Substitutions in a minibinder against a Campylobacter DUF2249 protein

The target was a DUF2249 domain-containing protein from Campylobacter, and the sequence used may represent one domain of it.

Target sequence: MSDFFKDAEQFNAEGATVPFYRYSEGGVNFVGFDSRPCVLPEPMINALVAIKFANQNTKIVMVNHKFPAGLIPKIEEQFDVEREDLEGGAVKMTFSLKQGADVKNVDTSLCH

The binder was a helical miniprotein of 93 residues.

Starting design: NLFEKAKKLIKKLLRKLEKGEPNPRKAIKKFIKKMSKVKKDVEKEIEEDGSESLSDFEFILKFLIRFLKKNIDNIKAIIVPLKIIISILSDMQ

Folding the sequences together gives this model.
């Protein structure tokens, strides 16, 4: 169990390689996962599976061993990106769907 | 080149699965066989060149083959990772 999600409900998402967690804070829903133990290409796969759960009231949290530089260009058109630096170069990322954005457009971007 | 060959194989499989391939298990097995040959060629290139990008490419192909074997009966779990891997391989060129 991740120290970032200890009180959250664990679930398995199709296509993911790690457990996902869901919880609510301040009226906002969250889906999160910890990719610190993952190796290429798992952090990217898990992140892009996770963002499919986002909507105007659901944010995505990714804990990673480093800043996921390859991910950001793929999602930044649809998501606002927040970064919190952790020990050892690790990061806690929060992805918030932009107003009026559709997660389906991220899927199209990945194909082109 | 080997990146383009891998991407072409992945795109072909993805198209088949999205359009409702009548025998997806057979299509995935055929893909695994072809991609295993590509992975073998990548291993040879690493022995000759040893670049970091070729090593990352090999890791991705190893993951893809293992992932498809594990999820061969769950098409819904396969489609998004295939799209993601195409994108990753395109960025490495």

The site on the target was largely hydrophobic. A loop bearing L40 and P41 led into a helix bearing E42, M44, I45 and L48, with loop residues E14, G15 and T17 and helical residues K74 and L110 nearby.

The starting binder met this surface with two helices. From helix 3, D56, I60 and F63 covered the target's L40, P41, E42 and I45. From helix 4, P81, I84, I85 and I88 covered the target's G15, M44, I45, L48 and L110, while S87 formed a hydrogen bond and D91 a salt bridge with target K74.

All structures and binding changes were computed rather than measured, reflecting how a structure prediction model judged each interface. Each mutant was made from the best design so far and compared with it, and substitutions were carried forward only when predicted affinity rose.

1. N74Y+I85W lowered predicted affinity. Binder N74, in a loop, had only grazed target E14, whereas I85 in helix 4 had rested against target I45. The mutant could not be placed reliably on the target, so its new contacts were unknown. Tryptophan may have been too bulky for the space beside I45, although the tyrosine could also have contributed.

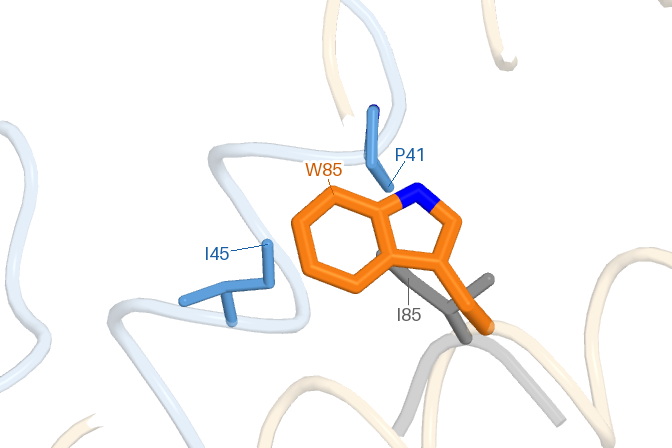
Close-up of I85W near target P41 and I45, with the old side chain gray, the new one orange and the target's residues blue. Here and below, any dashes link polar atoms that lie close in one sampled model; only those that persist from model to model count as bonds in the text.

2. With D56G+F63H, predicted affinity fell. In helix 3, D56 had lain against target L40, and F63 had spanned target P41, E42 and I45. No dependable binding geometry emerged afterward. Glycine removes a side chain and tends to loosen a helix, while histidine is smaller and more polar than phenylalanine, so either could have impaired the cover over this mostly nonpolar patch.

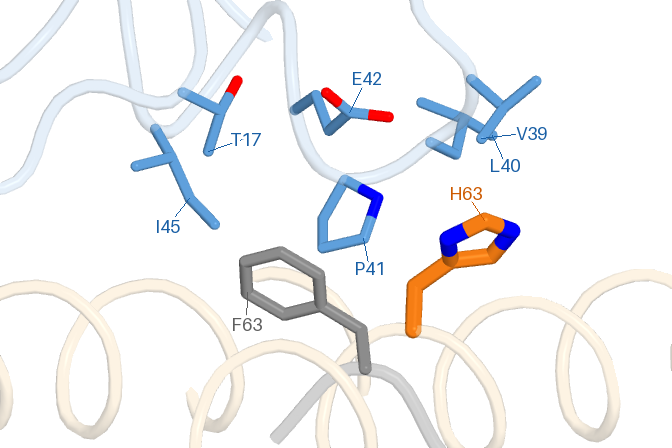
F63H, shown with target T17, V39, L40, P41, E42 and I45.

3. F67L left predicted affinity about the same and was not kept. Neither side chain at this helix 3 position made a lasting contact with the target. Elsewhere, binder K83 lost its contact with target C111, which suggested that this contact mattered little.

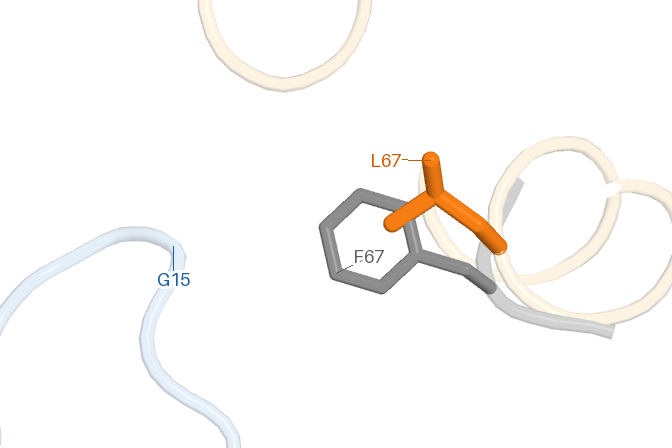
F67L, shown with target G15.

4. Predicted affinity fell with I88V. The isoleucine, in helix 4, had pressed against target M44, and the valine mutant had no well-defined position on the target. Valine keeps the branched shape but is one carbon shorter, so reach toward the methionine probably mattered.

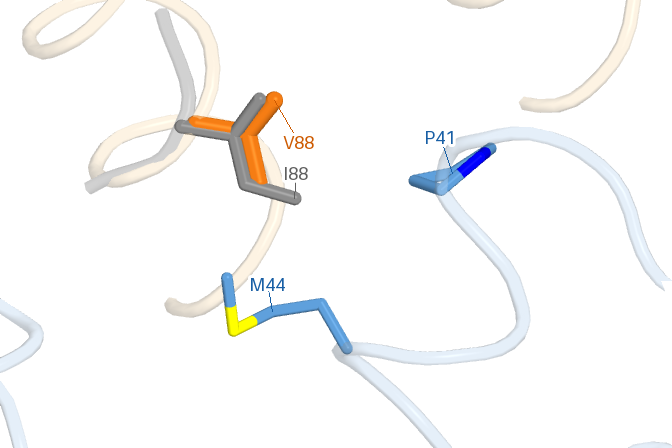
I88V beside target P41 and M44.

5. D56M+K83M brought a fall in predicted affinity. Binder D56 had touched target L40, and K83 in helix 4 had touched target C111. Methionine might seem a better partner for both, yet the modelled complex became uncertain. The old contacts did not explain the loss, and the two substitutions could not be judged separately.

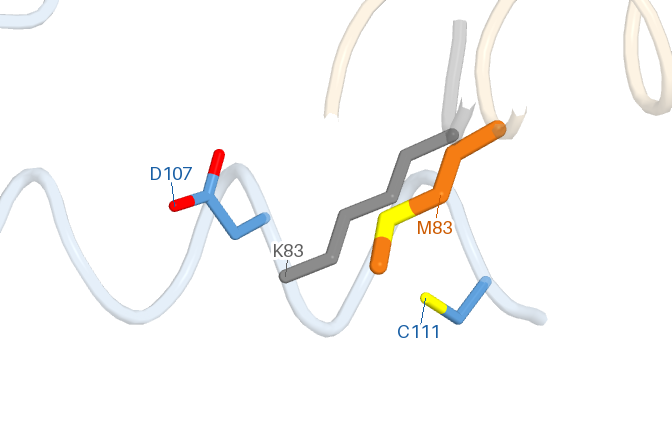
K83M, shown with target D107 and C111.

6. I10L+I85V raised predicted affinity, and this mutant became the best design so far. Position 10, in helix 1, had no persistent target contact before or after. At position 85, firm contact with target I45 gave way to a light touch on target P41 and I45. A smaller side chain may have let helix 4 settle more comfortably, consistent with the fall in the mutant carrying tryptophan there. An effect of L10 on the binder's own fold remained possible.

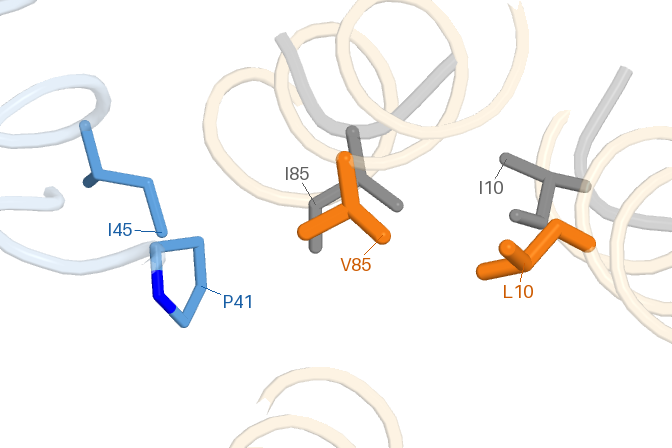
I85V and I10L, shown with target P41 and I45.

7. With I60L+S87Q, predicted affinity fell sharply. I60 in helix 3 had fitted against target L40 and P41, and S87 in helix 4 had hydrogen-bonded to target K74. The mutant's placement was too doubtful to assign contacts. Leucine branches differently from isoleucine, and glutamine holds its polar group farther out than serine, so either may have spoiled a close fit despite similar chemistry.

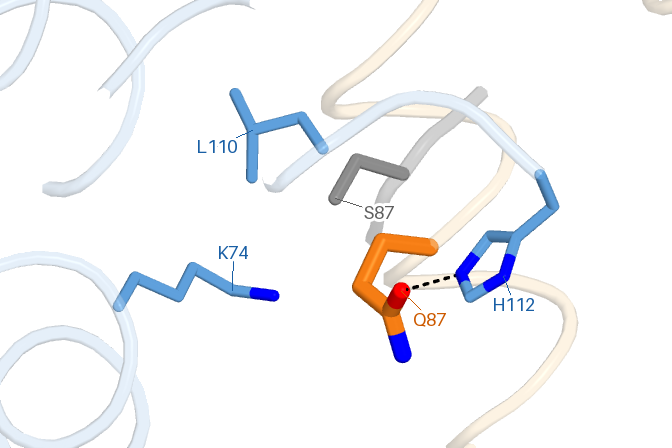
S87Q near target K74, L110 and H112.

8. F59N+I88F reduced predicted affinity. F59 in helix 3 had just brushed target L40, while I88 by now lay against both target P41 and M44. No trustworthy arrangement was found for the mutant. A rigid ring may have fitted poorly where isoleucine had sat, but asparagine, a weak helix former, could equally have been responsible.

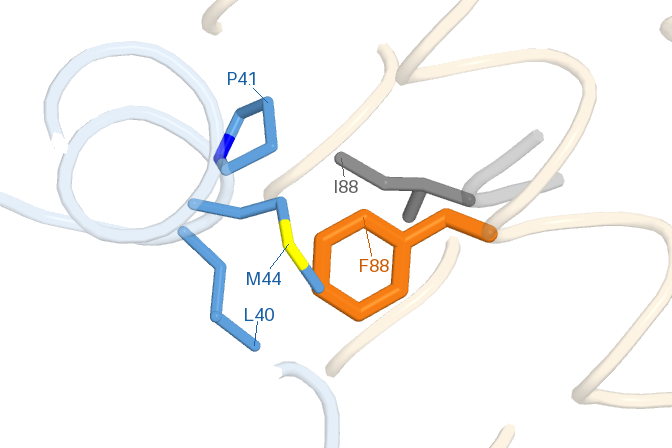
I88F beside target L40, P41 and M44.

9. A large fall in predicted affinity followed P81F+S87M. In helix 4, P81 had sat against target G15 and I45, and S87 had bonded to target K74. The new contacts could not be established. Methionine lacks serine's hydroxyl, and phenylalanine may have been too large so close to the target's loop. Both mutants that replaced S87 fared badly, though neither isolated that change.

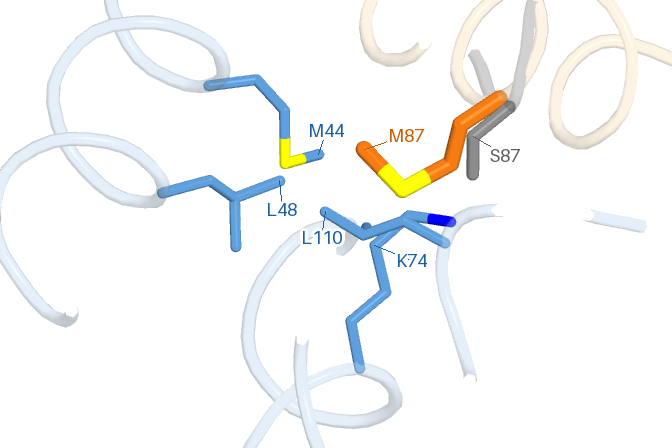
S87M laid onto the earlier design's pose, with target M44, L48, K74 and L110.

10. K76R+P81G lowered predicted affinity steeply. K76 in helix 4 had leaned on target E14, and P81 on target G15 and I45, but the mutant found no clear seat. Arginine preserves the positive charge, whereas glycine removes nonpolar surface and adds flexibility. The glycine was therefore the likelier cause, although the pair left this unproven.

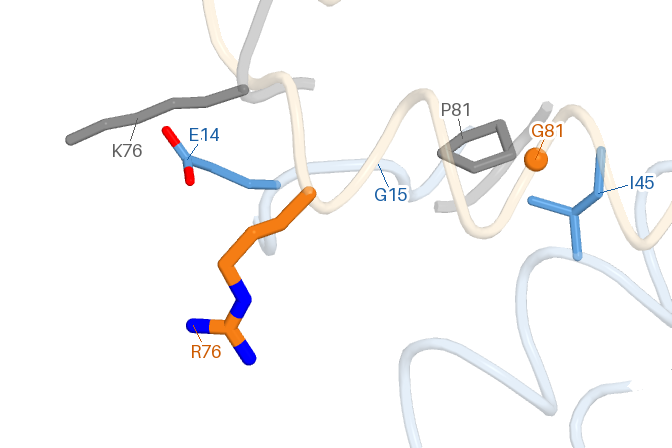
P81G and K76R, shown with target E14, G15 and I45.

11. Predicted affinity held steady with G50P, which was not carried forward. This binder loop position had no stable target contact with either residue. Binder S87 gained a hydrogen bond to the backbone of target L110, but the extra bond brought no evident benefit.

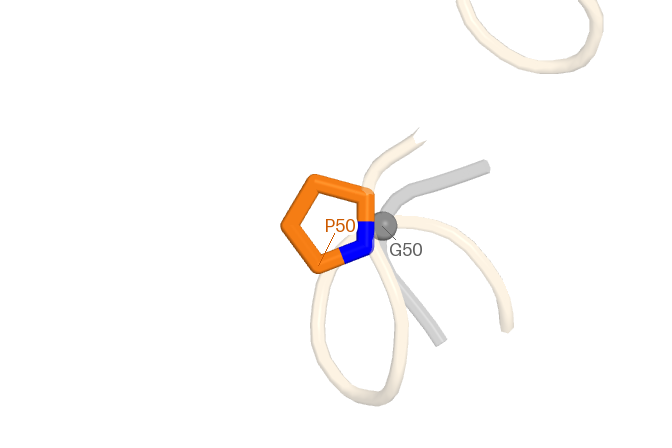
G50P, with no target residue close enough to be drawn.

12. F63M caused a steep fall in predicted affinity. The phenylalanine had stretched from helix 3 across target T17, P41, E42 and I45, and without it the binder could not be positioned with confidence. Methionine is also hydrophobic, so this single substitution suggested a need for a broad, rigid, nonpolar ring. The earlier mutant with histidine here was consistent with that reading.

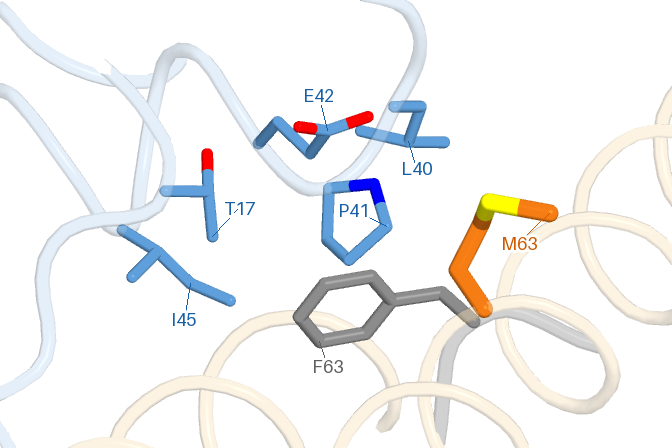
F63M laid onto the earlier design's pose, with target T17, L40, P41, E42 and I45.

13. L17I made no appreciable difference to predicted affinity and was set aside. Neither residue at this helix 1 position engaged the target consistently. Contacts between binder P81 and target I45, and between binder I88 and target P41, disappeared at no apparent cost.

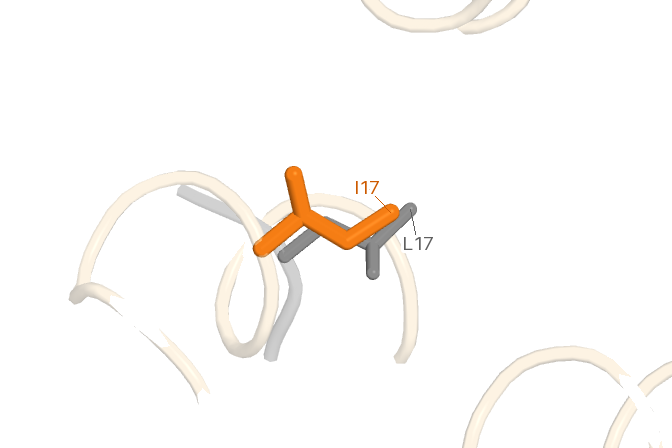
L17I, with no target residue near enough to appear.

14. With P81V, predicted affinity rose sharply, giving a new best design so far. Proline had touched target G15 and I45, while valine touched only G15. Binder S87 gained a contact with target L110, but I60, I84 and I88 lost contacts with target L40, M44 and P41, respectively. The contacts alone therefore did not explain the gain. Valine restores the backbone amide hydrogen that proline lacks and may have steadied helix 4 while remaining compact and nonpolar. That would also fit the poor showing of the mutants with glycine or phenylalanine here.

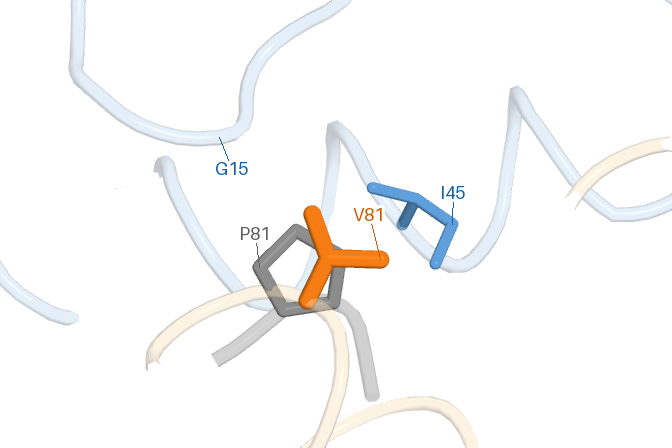
P81V beside target G15 and I45.

15. I88M lowered predicted affinity. Isoleucine had contacted target M44, and methionine kept that contact while also reaching target P41. Wider contact was thus no advantage, perhaps because a flexible chain costs more to hold in place. Together with the valine and phenylalanine mutants, this pointed to a preference for isoleucine's particular length and branching.

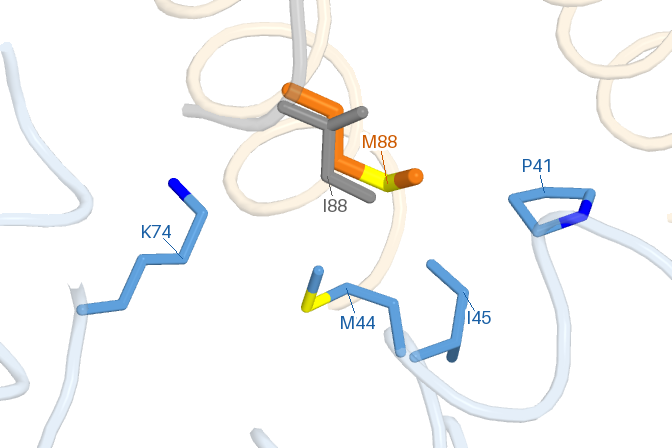
I88M among target P41, M44, I45 and K74.

16. Predicted affinity rose with F59Q, and the substitution joined the best design so far. In helix 3, phenylalanine had by this stage come to rest against target L40. Glutamine preserved that contact and added a hydrogen bond to the backbone of the same residue. The gain plausibly came from pairing with an available main-chain group in the target's loop, which a phenyl ring could not do in the same way.

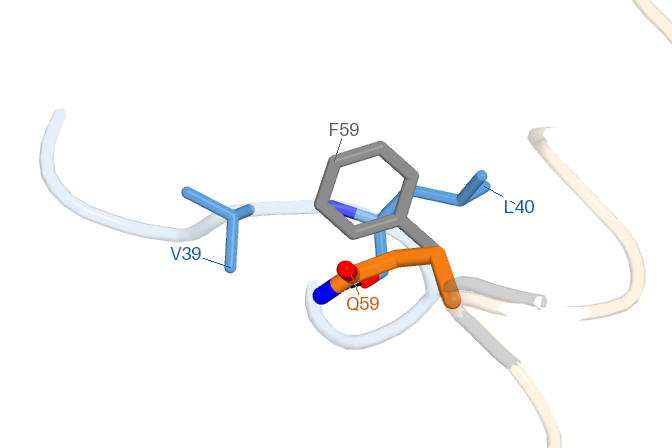
F59Q beside target V39 and L40.

17. S51T left predicted affinity essentially unchanged and was not retained. Neither serine nor threonine at this binder loop position formed a regular contact with the target, so the added methyl group presumably had little to act on.

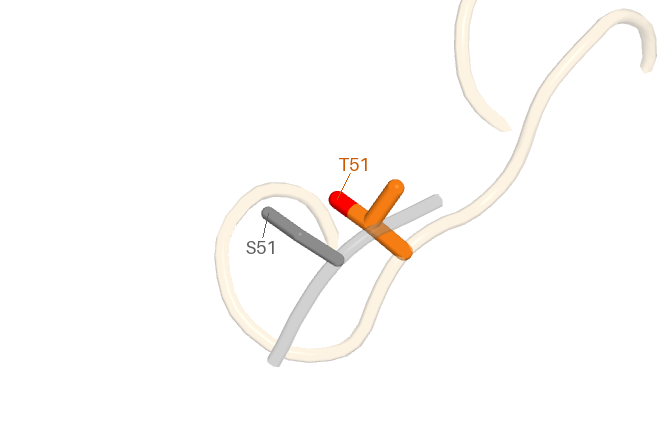
S51T, with no target residue close enough to be shown.

The best design overall was mutant 16, which carried I10L+F59Q+P81V+I85V. Its predicted affinity was far above that of the starting design, and its interface was modelled with confidence.

Final design: NLFEKAKKLLKKLLRKLEKGEPNPRKAIKKFIKKMSKVKKDVEKEIEEDGSESLSDFEQILKFLIRFLKKNIDNIKAIIVVLKIVISILSDMQ

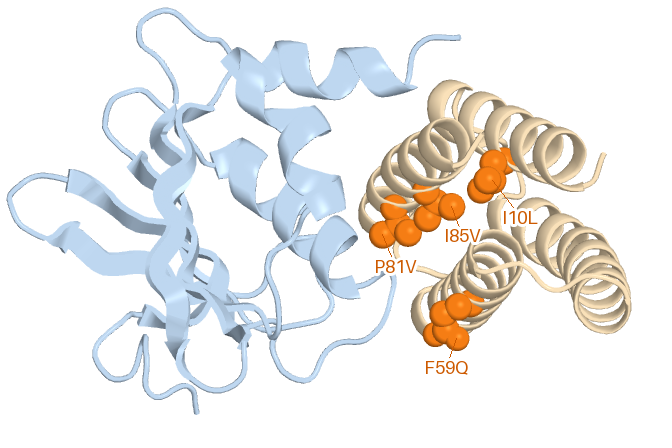
The whole final complex, with the target pale blue, the binder pale orange and the side chains that differ from the start as orange spheres.

For this target, the predictions favored closely fitted nonpolar side chains bordered by a few polar bonds. On binder helix 3, they favored phenylalanine at 63 across target T17, P41, E42 and I45, and glutamine at 59 to bond with the backbone of target L40. Binder D56 and I60 remained against target L40 and P41, respectively, although each had been replaced only in double mutants.

On helix 4, the predictions favored compact, branched side chains: valine at 81, which met target G15 and I45 in the final complex, isoleucine at 88 against target M44, and possibly valine at 85, which arrived together with L10. Binder S87 and D91 supplied a short hydroxyl and a negative charge for target K74. Binder K76 lay against target E14, V80 against target G15, and I84 against target I45 and L48. The roles of V80, I84 and D91 rested on modelled contacts alone.

The predictions disfavored giving up the phenyl ring at 63 or altering the shape at 88. Less certainly, because the evidence came from paired substitutions, they disfavored large aromatics at 81 and 85, glycine within the interface helices and longer side chains at 87. Single substitutions at positions without target contacts left predicted affinity about where it was.